# Tuning a minibinder against an ACT domain-containing protein

A tyrosine stands out on the N-terminal β-strand of the target, an ACT domain-containing protein from an Acidobacteriota bacterium. That strand and a helix near the C-terminus form the site for a 78-residue minibinder. All structures and outcomes here are computed predictions, untested at the bench.

Target sequence: MPIRLYMPETRYAVASVPLEFYAEVAIRLQAIEGFVSMTRDKEEVTVILAEEDWNSISDAFPGSEAQTHRRMIRFDTVLDFSVVGFISEISRALADADISILSISTYKTDAVLVHESRFDDAVNAVKRALITLNFTHLAQH

Starting binder: MDERARRVEALARRIFEEAREAGNDELEDYKAHYDPETNTLQLEFFLEGTGTFFFMMNVDSEAGAFLEYIKEVLKELQ

A model of the two together, with the target as the first chain:
């Protein structure tokens, strides 16, 4: 089964926005054309987006905090990964390399964010893990 | 071994050139690697402004159909 990775040049921000701003942040995100993830729970609104896009809206949300300088490694499920634990194996490989990640999943894709200073090491660790996953997947049919 | 690697490089070059001829001006470079121990082909395409796409496949599987898919992906990135 062929595997596809996408590694955008974009730097990403992971922001925590106070709940009181949920409606306003949702409205502002509508104008952003690139990647956007918004998650709300009872504690906060987490927003993941291009760092440049975060910088363009962040003044509207006092009390927000953000981690920046993240790079993305995205795994495209156009390959129809039915392998249980796919993202778990990727995360384990990165952990074994002592690289902190944030996992993101959509219906069709999984991705990880890593600090830009660890990006090259992360890509290499992911590529090695994919070789192992590819052999396991082929052996299972 | 050298022969399979040359075929892989020629294939990657053809994909690269076809995408550029179809108008993908962002596509600036490529890399190809064949690993004989795992019989895997690794193709990497670098697009300025967009980023990098990496593909891995076993050469003895459905490589032909997937290579056409790669060509379509690269053509649609304008």
């Amino acid at each position: 089964m062929p595997i596809r990775l996408y590694m955008p040049e974009t730097r990403y921000a992971v922001a925590s926005v106070p709940l009181e701003f949920y409606a306003e942040v949702a409205i502002r995100l509508q104008a952003i054309e690139g990647f956007v993830s918004m998650t709300r729970d009872k504690e906060e609104v987490t927003v993941i987006l291009a760092e440049e896009d975060w910088n363009s809206i962040s003044d509207a949300f006092p009390g927000s905090e953000a981690q920046t300088h993240r790079r993305m490694i995205r795994f495209d499920t156009v390959l129809d990964f039915s392998v249980v634990g796919f993202i778990s194996e990727i995360s384990r490989a990165l952990a074994d390399a002592d690289i902190s990640i944030l996992s993101i999943s959509t219906y069709k894709t999984d991705a990880v964010l890593v600090h830009e200073s660890r990006f090259d090491d992360a890509v290499n660790a992911v590529k090695r893990a994919l070789i192992t996953l590819n052999f396991t997947h082929l052996a299972q049919h | 071994m050298d022969e399979r690697a040359r075929r892989v490089e020629a294939l990657a070059r053809r994909i690269f050139e076809e995408a550029r001829e179809a108008g993908n001006d962002e596509l600036e470079d490529y890399k190809a690697h064949y690993d004989p121990e795992t019989n895997t082909l690794q193709l990497e395409f670098f697009l300025e402004g967009t980023g990098t796409f990496f593909f891995m496949m076993n050469v003895d599987s459905e490589a032909g159909a997937f290579l056409e898919y790669i060509k379509e992906v690269l053509k649609e990135l304008q």

The binder's third strand pairs with the target's backbone from Ile3 to Glu9. Each mutant is built on and compared with the incumbent, the best design so far.

## The paired strand and its neighbours

The first mutant changes binder leucine 47 to serine, phenylalanine 55 to arginine and phenylalanine 66 to asparagine. Leu47 grazes target Glu9, Phe55 lies against target Arg4, and Phe66 meets target Pro2 and Leu79. The result is far inferior by the score, with no reliable pose. Charge repulsion from Arg4 and lost hydrophobic surface are both plausible causes.

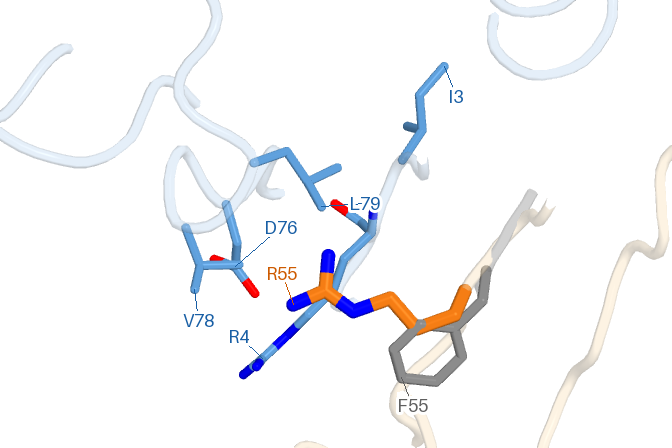
Phenylalanine 55 to arginine, overlaid on the incumbent's pose, with the old side chain gray, the new one orange and target residues, including Arg4 and Leu79, blue. Dashes in these pictures mark polar contacts in a single prediction; only those that persist from model to model count as bonds in the text.

Next come threonine 40 to valine, glycine 49 to asparagine and phenylalanine 53 to arginine. Thr40 brushes target Asn134, Gly49 makes a backbone hydrogen bond to target Glu9, and Phe53 rests on target Tyr6. Predicted binding is essentially unchanged, so the incumbent stays. Asn49 loses the bond, while Arg53 still covers Tyr6, though near the like charge of target Arg74. A new contact between binder Tyr69 and target Met1 may offset these costs.

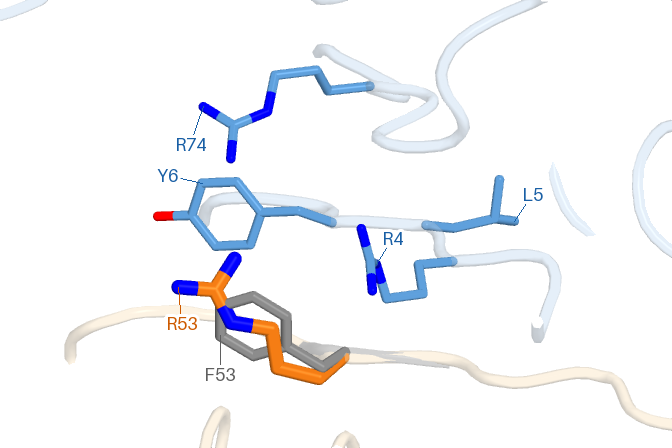
Phenylalanine 53 to arginine beside target Tyr6 and Arg74.

Another mutant combines leucine 47 to alanine, phenylalanine 53 to leucine and phenylalanine 54 to glutamine. The first two positions border target Glu9 and Tyr6, while Phe54 pairs with the backbone of target Leu5 and lies against Leu5 and Lys127. The set is predicted to impair binding severely. No trustworthy complex emerges, perhaps because polar glutamine cannot replace a ring between a leucine and a lysine's aliphatic stem.

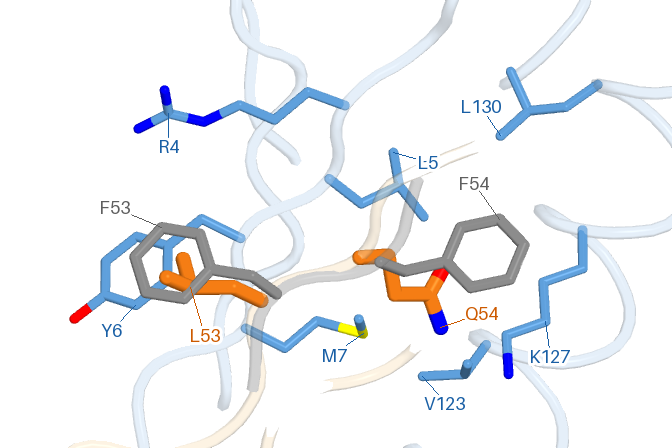
Phenylalanine 54 to glutamine and phenylalanine 53 to leucine, overlaid on the incumbent's pose near target Leu5, Tyr6 and Lys127.

Phenylalanine 54 to glutamine then appears with phenylalanine 55 to leucine, replacing the rings that meet target Leu5, Lys127 and Arg4. By the score this is far inferior, again without a dependable pose. Gln54 is the shared suspect, although it is never tested alone.

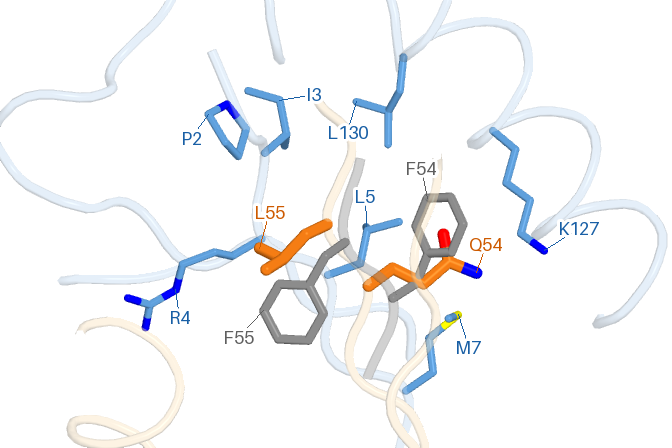
Phenylalanine 54 to glutamine and phenylalanine 55 to leucine around target Arg4, Leu5 and Lys127.

## The entry to the third strand

Glycine 51 to proline comes with threonine 52 to leucine and tyrosine 69 to phenylalanine. Gly51 skims target residues 6 to 9, Thr52 pairs with and lies against target Met7, and Tyr69 hydrogen bonds to target Arg4. Binding is predicted to be greatly impaired. Leu52 keeps the pairing but shifts its side-chain contact to target Tyr6, Phe69 loses the Arg4 bond, and backbone bonds from Gly49 to target Glu9 and Thr50 to Tyr6 disappear. Proline may distort the start of the strand.

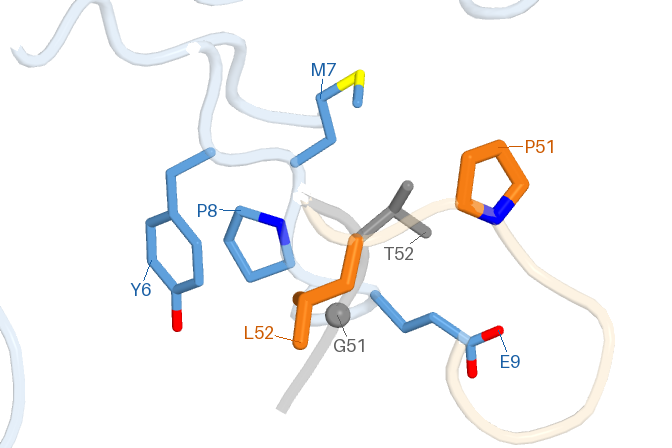
Threonine 52 to leucine and glycine 51 to proline opposite target Tyr6 through Glu9.

Glycine 51 to valine and tyrosine 69 to valine revisit the light touch on the target strand and the bond to target Arg4. This mutant is far inferior by the score and cannot be placed with confidence. Position 51 may have little room for a side chain, and Val69 is probably too short to reach Arg4.

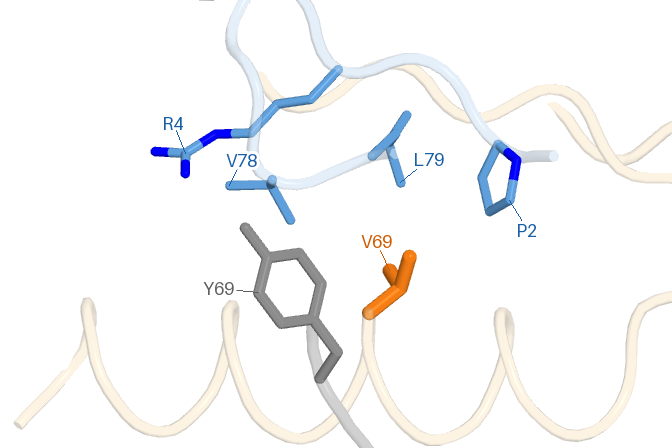
Tyrosine 69 to valine near target Pro2 and Arg4.

Glycine 49 to glutamate and phenylalanine 53 to valine alter the residues facing target Glu9 and Tyr6. The pair is predicted to impair binding. Val53 contacts target Arg4 instead of Tyr6, and hydrogen bonds vanish from positions 49 and 50 to Glu9 and from Tyr69 to Arg4. Repulsion between the glutamates or reduced cover for Tyr6 could be responsible.

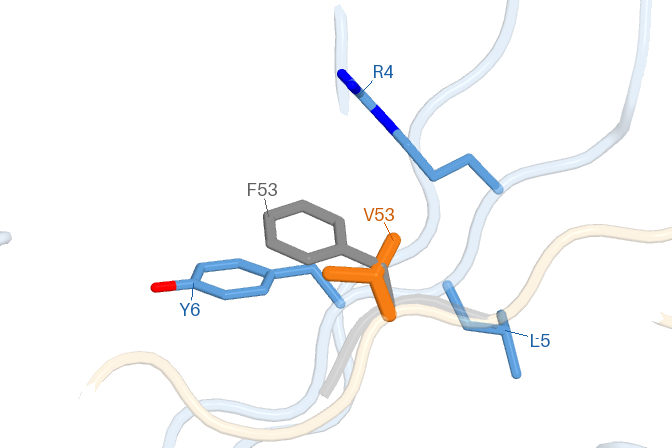
Phenylalanine 53 to valine beside target Arg4 and Tyr6.

The following mutant carries threonine 50 to isoleucine, phenylalanine 53 to tyrosine and valine 59 to alanine. Thr50 and Phe53 both lean on target Tyr6, while Val59 has no lasting target contact. It is superior by the score and becomes the incumbent. Ile50 preserves the backbone bonds to target Tyr6 and Glu9, and Tyr53 spans target Arg4 and Tyr6. A more hydrophobic neighbour may suit the Tyr6 ring, but no substitution can take sole credit.

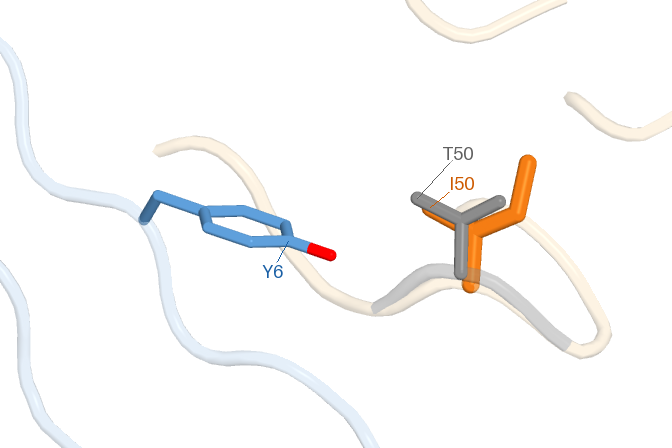
Threonine 50 to isoleucine against target Tyr6.

## The target helix and the flanks of the sheet

Threonine 38 to serine is paired with asparagine 58 to aspartate. In the incumbent, Thr38 touches target Phe135 and Asn58 has no consistent partner. The pair is predicted to improve binding, and both substitutions carry forward. Ser38 now meets target Ile131, and Asp58 grazes target Leu138. These modest shifts do not clearly explain the gain.

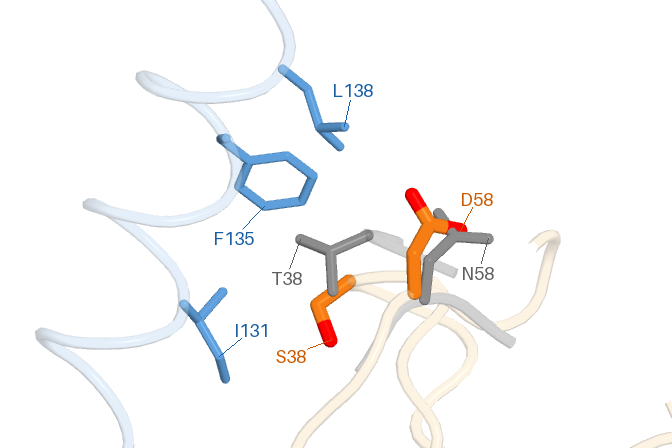
Threonine 38 to serine and asparagine 58 to aspartate near target Ile131, Phe135 and Leu138.

Now take serine 38 to phenylalanine, glutamate 44 to tyrosine and tyrosine 69 to glutamate. Ser38 contacts target Ile131, Glu44 forms a salt bridge with target Lys127, and Tyr69 covers target Met1 and Pro2 while bonding to Arg4. The score rates this mutant far inferior. Phe38 and Glu69 retain the packing partners, but the Arg4 bond goes and Tyr44 offers Lys127 only a hydrogen bond. Those two polar changes are likely contributors.

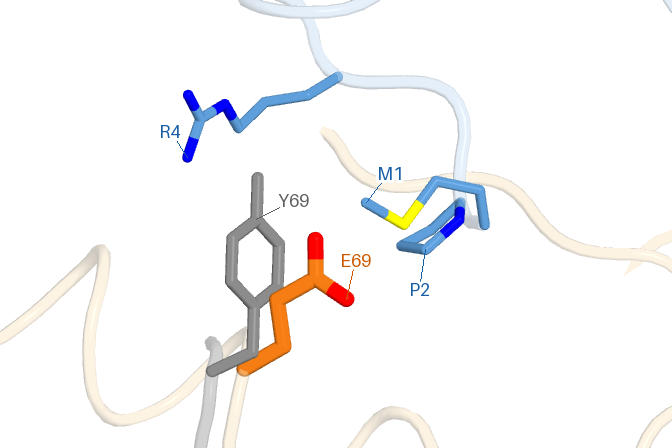
Tyrosine 69 to glutamate beside target Met1, Pro2 and Arg4.

Threonine 40 to aspartate, glutamate 44 to aspartate and methionine 57 to alanine affect a glancing contact with target Asn134, the bridge to target Lys127 and packing against target Pro2. The score is about level, and the incumbent stays. Asp44 keeps the bridge, Ala57 still reaches Pro2, and Asp40 brushes target Ile131. Binder Ser38, Phe55 and Phe66 shed contacts that appear dispensable here.

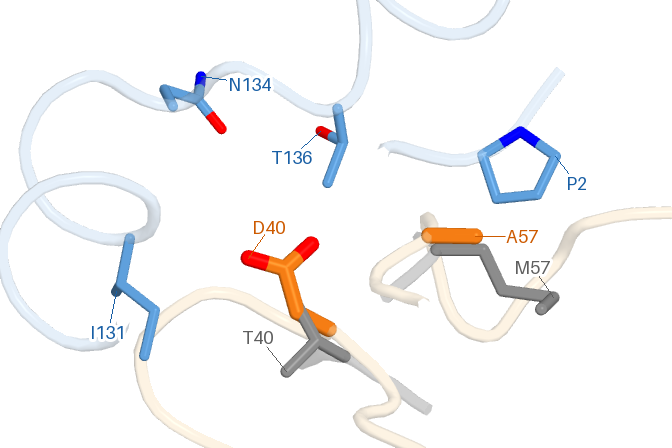
Threonine 40 to aspartate and methionine 57 to alanine with target Pro2, Ile131, Asn134 and Thr136.

Glutamate 17 to aspartate joins tyrosine 53 to phenylalanine and phenylalanine 66 to isoleucine. Glu17 has no stable target contact, Tyr53 spans target Arg4 and Tyr6, and Phe66 covers target Met1 and Pro2. Predicted binding hardly moves, and nothing is kept. Phe53 retains only Tyr6, Ile66 loses contact, and Ser38 leaves target Ile131. Neither the hydroxyl at 53 nor the ring at 66 seems essential.

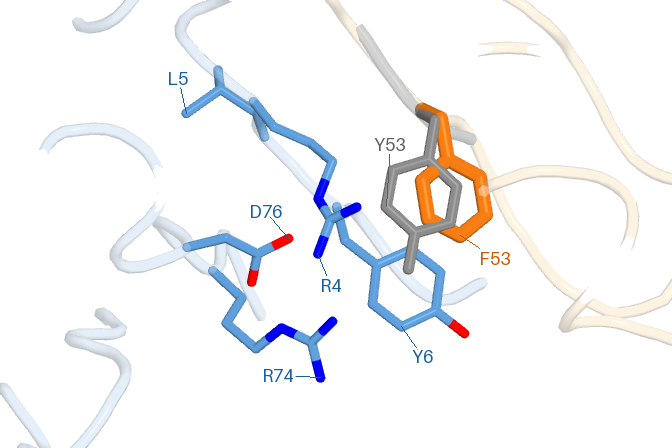
Tyrosine 53 to phenylalanine near target Arg4, Tyr6 and Arg74.

Another combination is glutamate 44 to tyrosine, methionine 56 to leucine and tyrosine 69 to phenylalanine. Glu44 and Tyr69 engage target Lys127 and Arg4, while Met56 nestles among target Ile3, Leu130 and Ile131. It is predicted to impair binding sharply. Leu56 keeps methionine's partners, but the salt bridge becomes a hydrogen bond and Phe69 touches only target Pro2. The recurring polar losses look responsible, though leucine's branched shape may also matter.

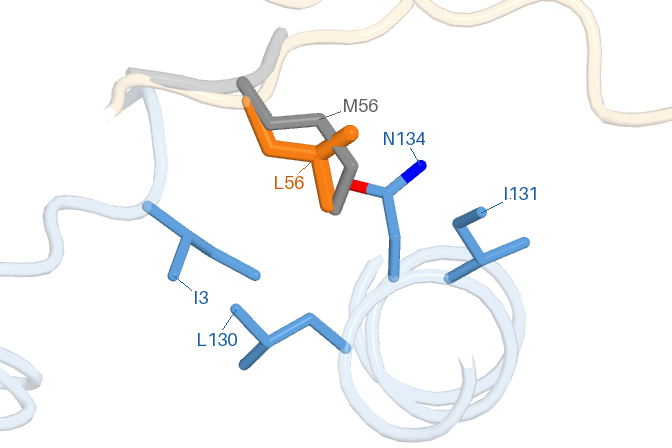
Methionine 56 to leucine among target Ile3, Leu130 and Ile131.

Glutamate 37 to aspartate accompanies phenylalanine 54 to tyrosine and valine 73 to threonine. Glu37 lacks a steady partner, Phe54 sits against target Leu5 and Lys127, and Val73 meets target Arg4. The mutant is comparable by the score and is not adopted. Tyr54 preserves the ring's contacts, Thr73 adds a hydrogen bond to Arg4, and Asp37 skims target Phe135, while some packing at target Met1 and Pro2 is lost. Position 54 apparently accepts either aromatic ring.

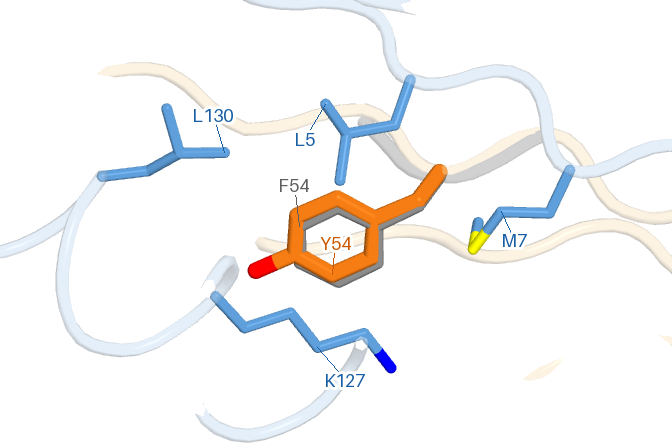
Phenylalanine 54 to tyrosine beside target Leu5 and Lys127.

Aspartate 35 to glutamate comes with threonine 40 to aspartate and threonine 52 to valine. Asp35 and Thr40 only graze target Ile131 and Asn134, and Thr52 lies on target Met7. Together they are predicted to improve binding, giving a new incumbent. Glu35 and Glu37 now rest against Ile131, and Glu37 forms a salt bridge with target Arg128. Asp40 hydrogen bonds to target Thr136, which Met56 also reaches. Val52 keeps threonine's contacts and branched shape, with a nonpolar surface that may suit Met7. Asp40 made no such bond in its earlier appearance, so its role probably depends on context.

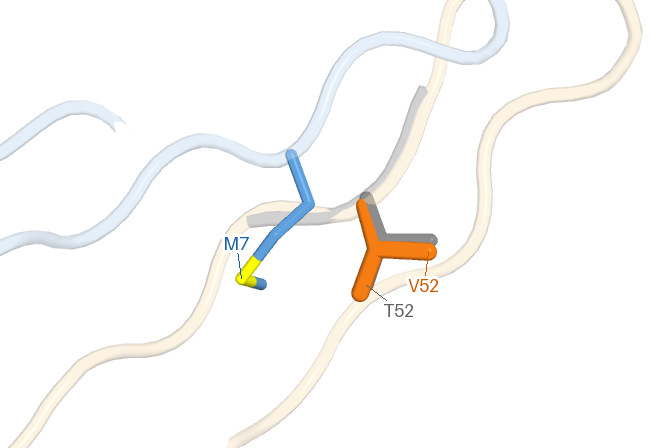
Threonine 52 to valine against target Met7.

Alanine 22 to glycine is combined with glutamate 44 to aspartate. Ala22 sits in the binder's first helix without regular target contact, and Glu44 bridges to target Lys127. The mutant is far inferior by the score, with no credible pose. Since Asp44 was tolerated earlier, glycine may be destabilizing the helix, although the shorter acid could behave differently in this background.

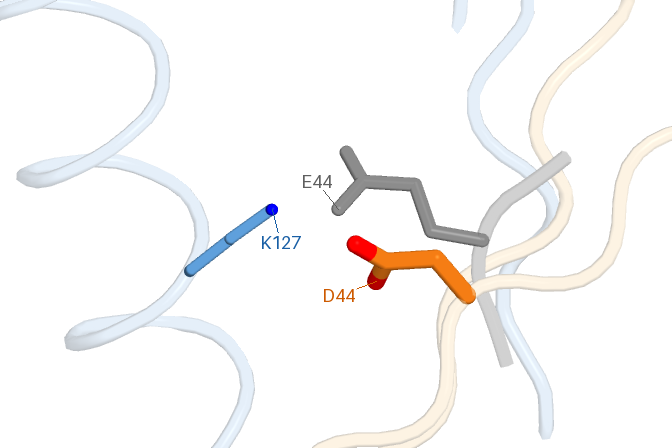
Glutamate 44 to aspartate near target Lys127.

## The whole interface

The best design is the incumbent carrying Glu35, Ser38, Asp40, Ile50, Val52, Tyr53, Asp58 and Ala59. It is far superior to the start by the score, and its interface is predicted with confidence.

Final binder: MDERARRVEALARRIFEEAREAGNDELEDYKAHYEPESNDLQLEFFLEGIGVYFFMMDADSEAGAFLEYIKEVLKELQ

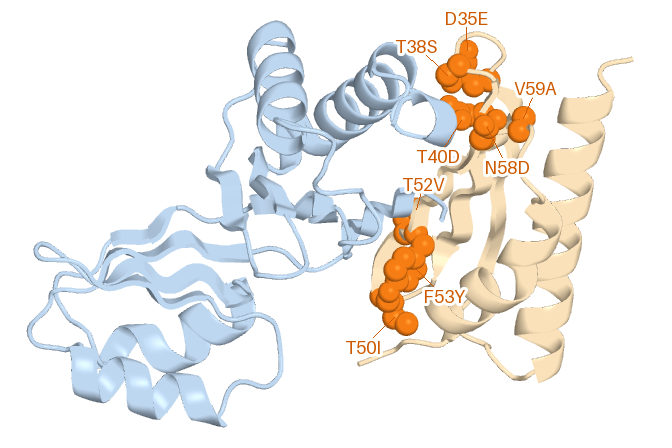
The final complex, with the target pale blue, the binder pale orange and side chains that differ from the start as orange spheres.

The predictions favor a binder strand whose positions 50, 52, 54 and 56 pair with the backbone of target Glu9, Met7, Leu5 and Ile3. Along it, they favor isoleucine at 50 and a large side chain at 53 for target Tyr6, and a small β-branched residue at 52 for target Met7. Phenylalanine or tyrosine suits position 54. The best design also retains Phe55 over target Arg4 and Met56 against target Leu130 and Ile131.

Around the strand, the predictions favor an acid at binder position 44 for target Lys127 and tyrosine at 69 for target Arg4. Acidic residues at binder positions 35, 37 and 40 extend the interface to target Ile131, Arg128 and Thr136. Binder positions 57, 66 and 73 look more forgiving.

Because every mutant combines substitutions, the things to avoid remain inferences: losing the rings at binder positions 54 or 55, replacing Gly51 or Tyr69, removing the charge at 44, placing an acid at 49 beside target Glu9, and putting glycine at 22 in the binder's first helix.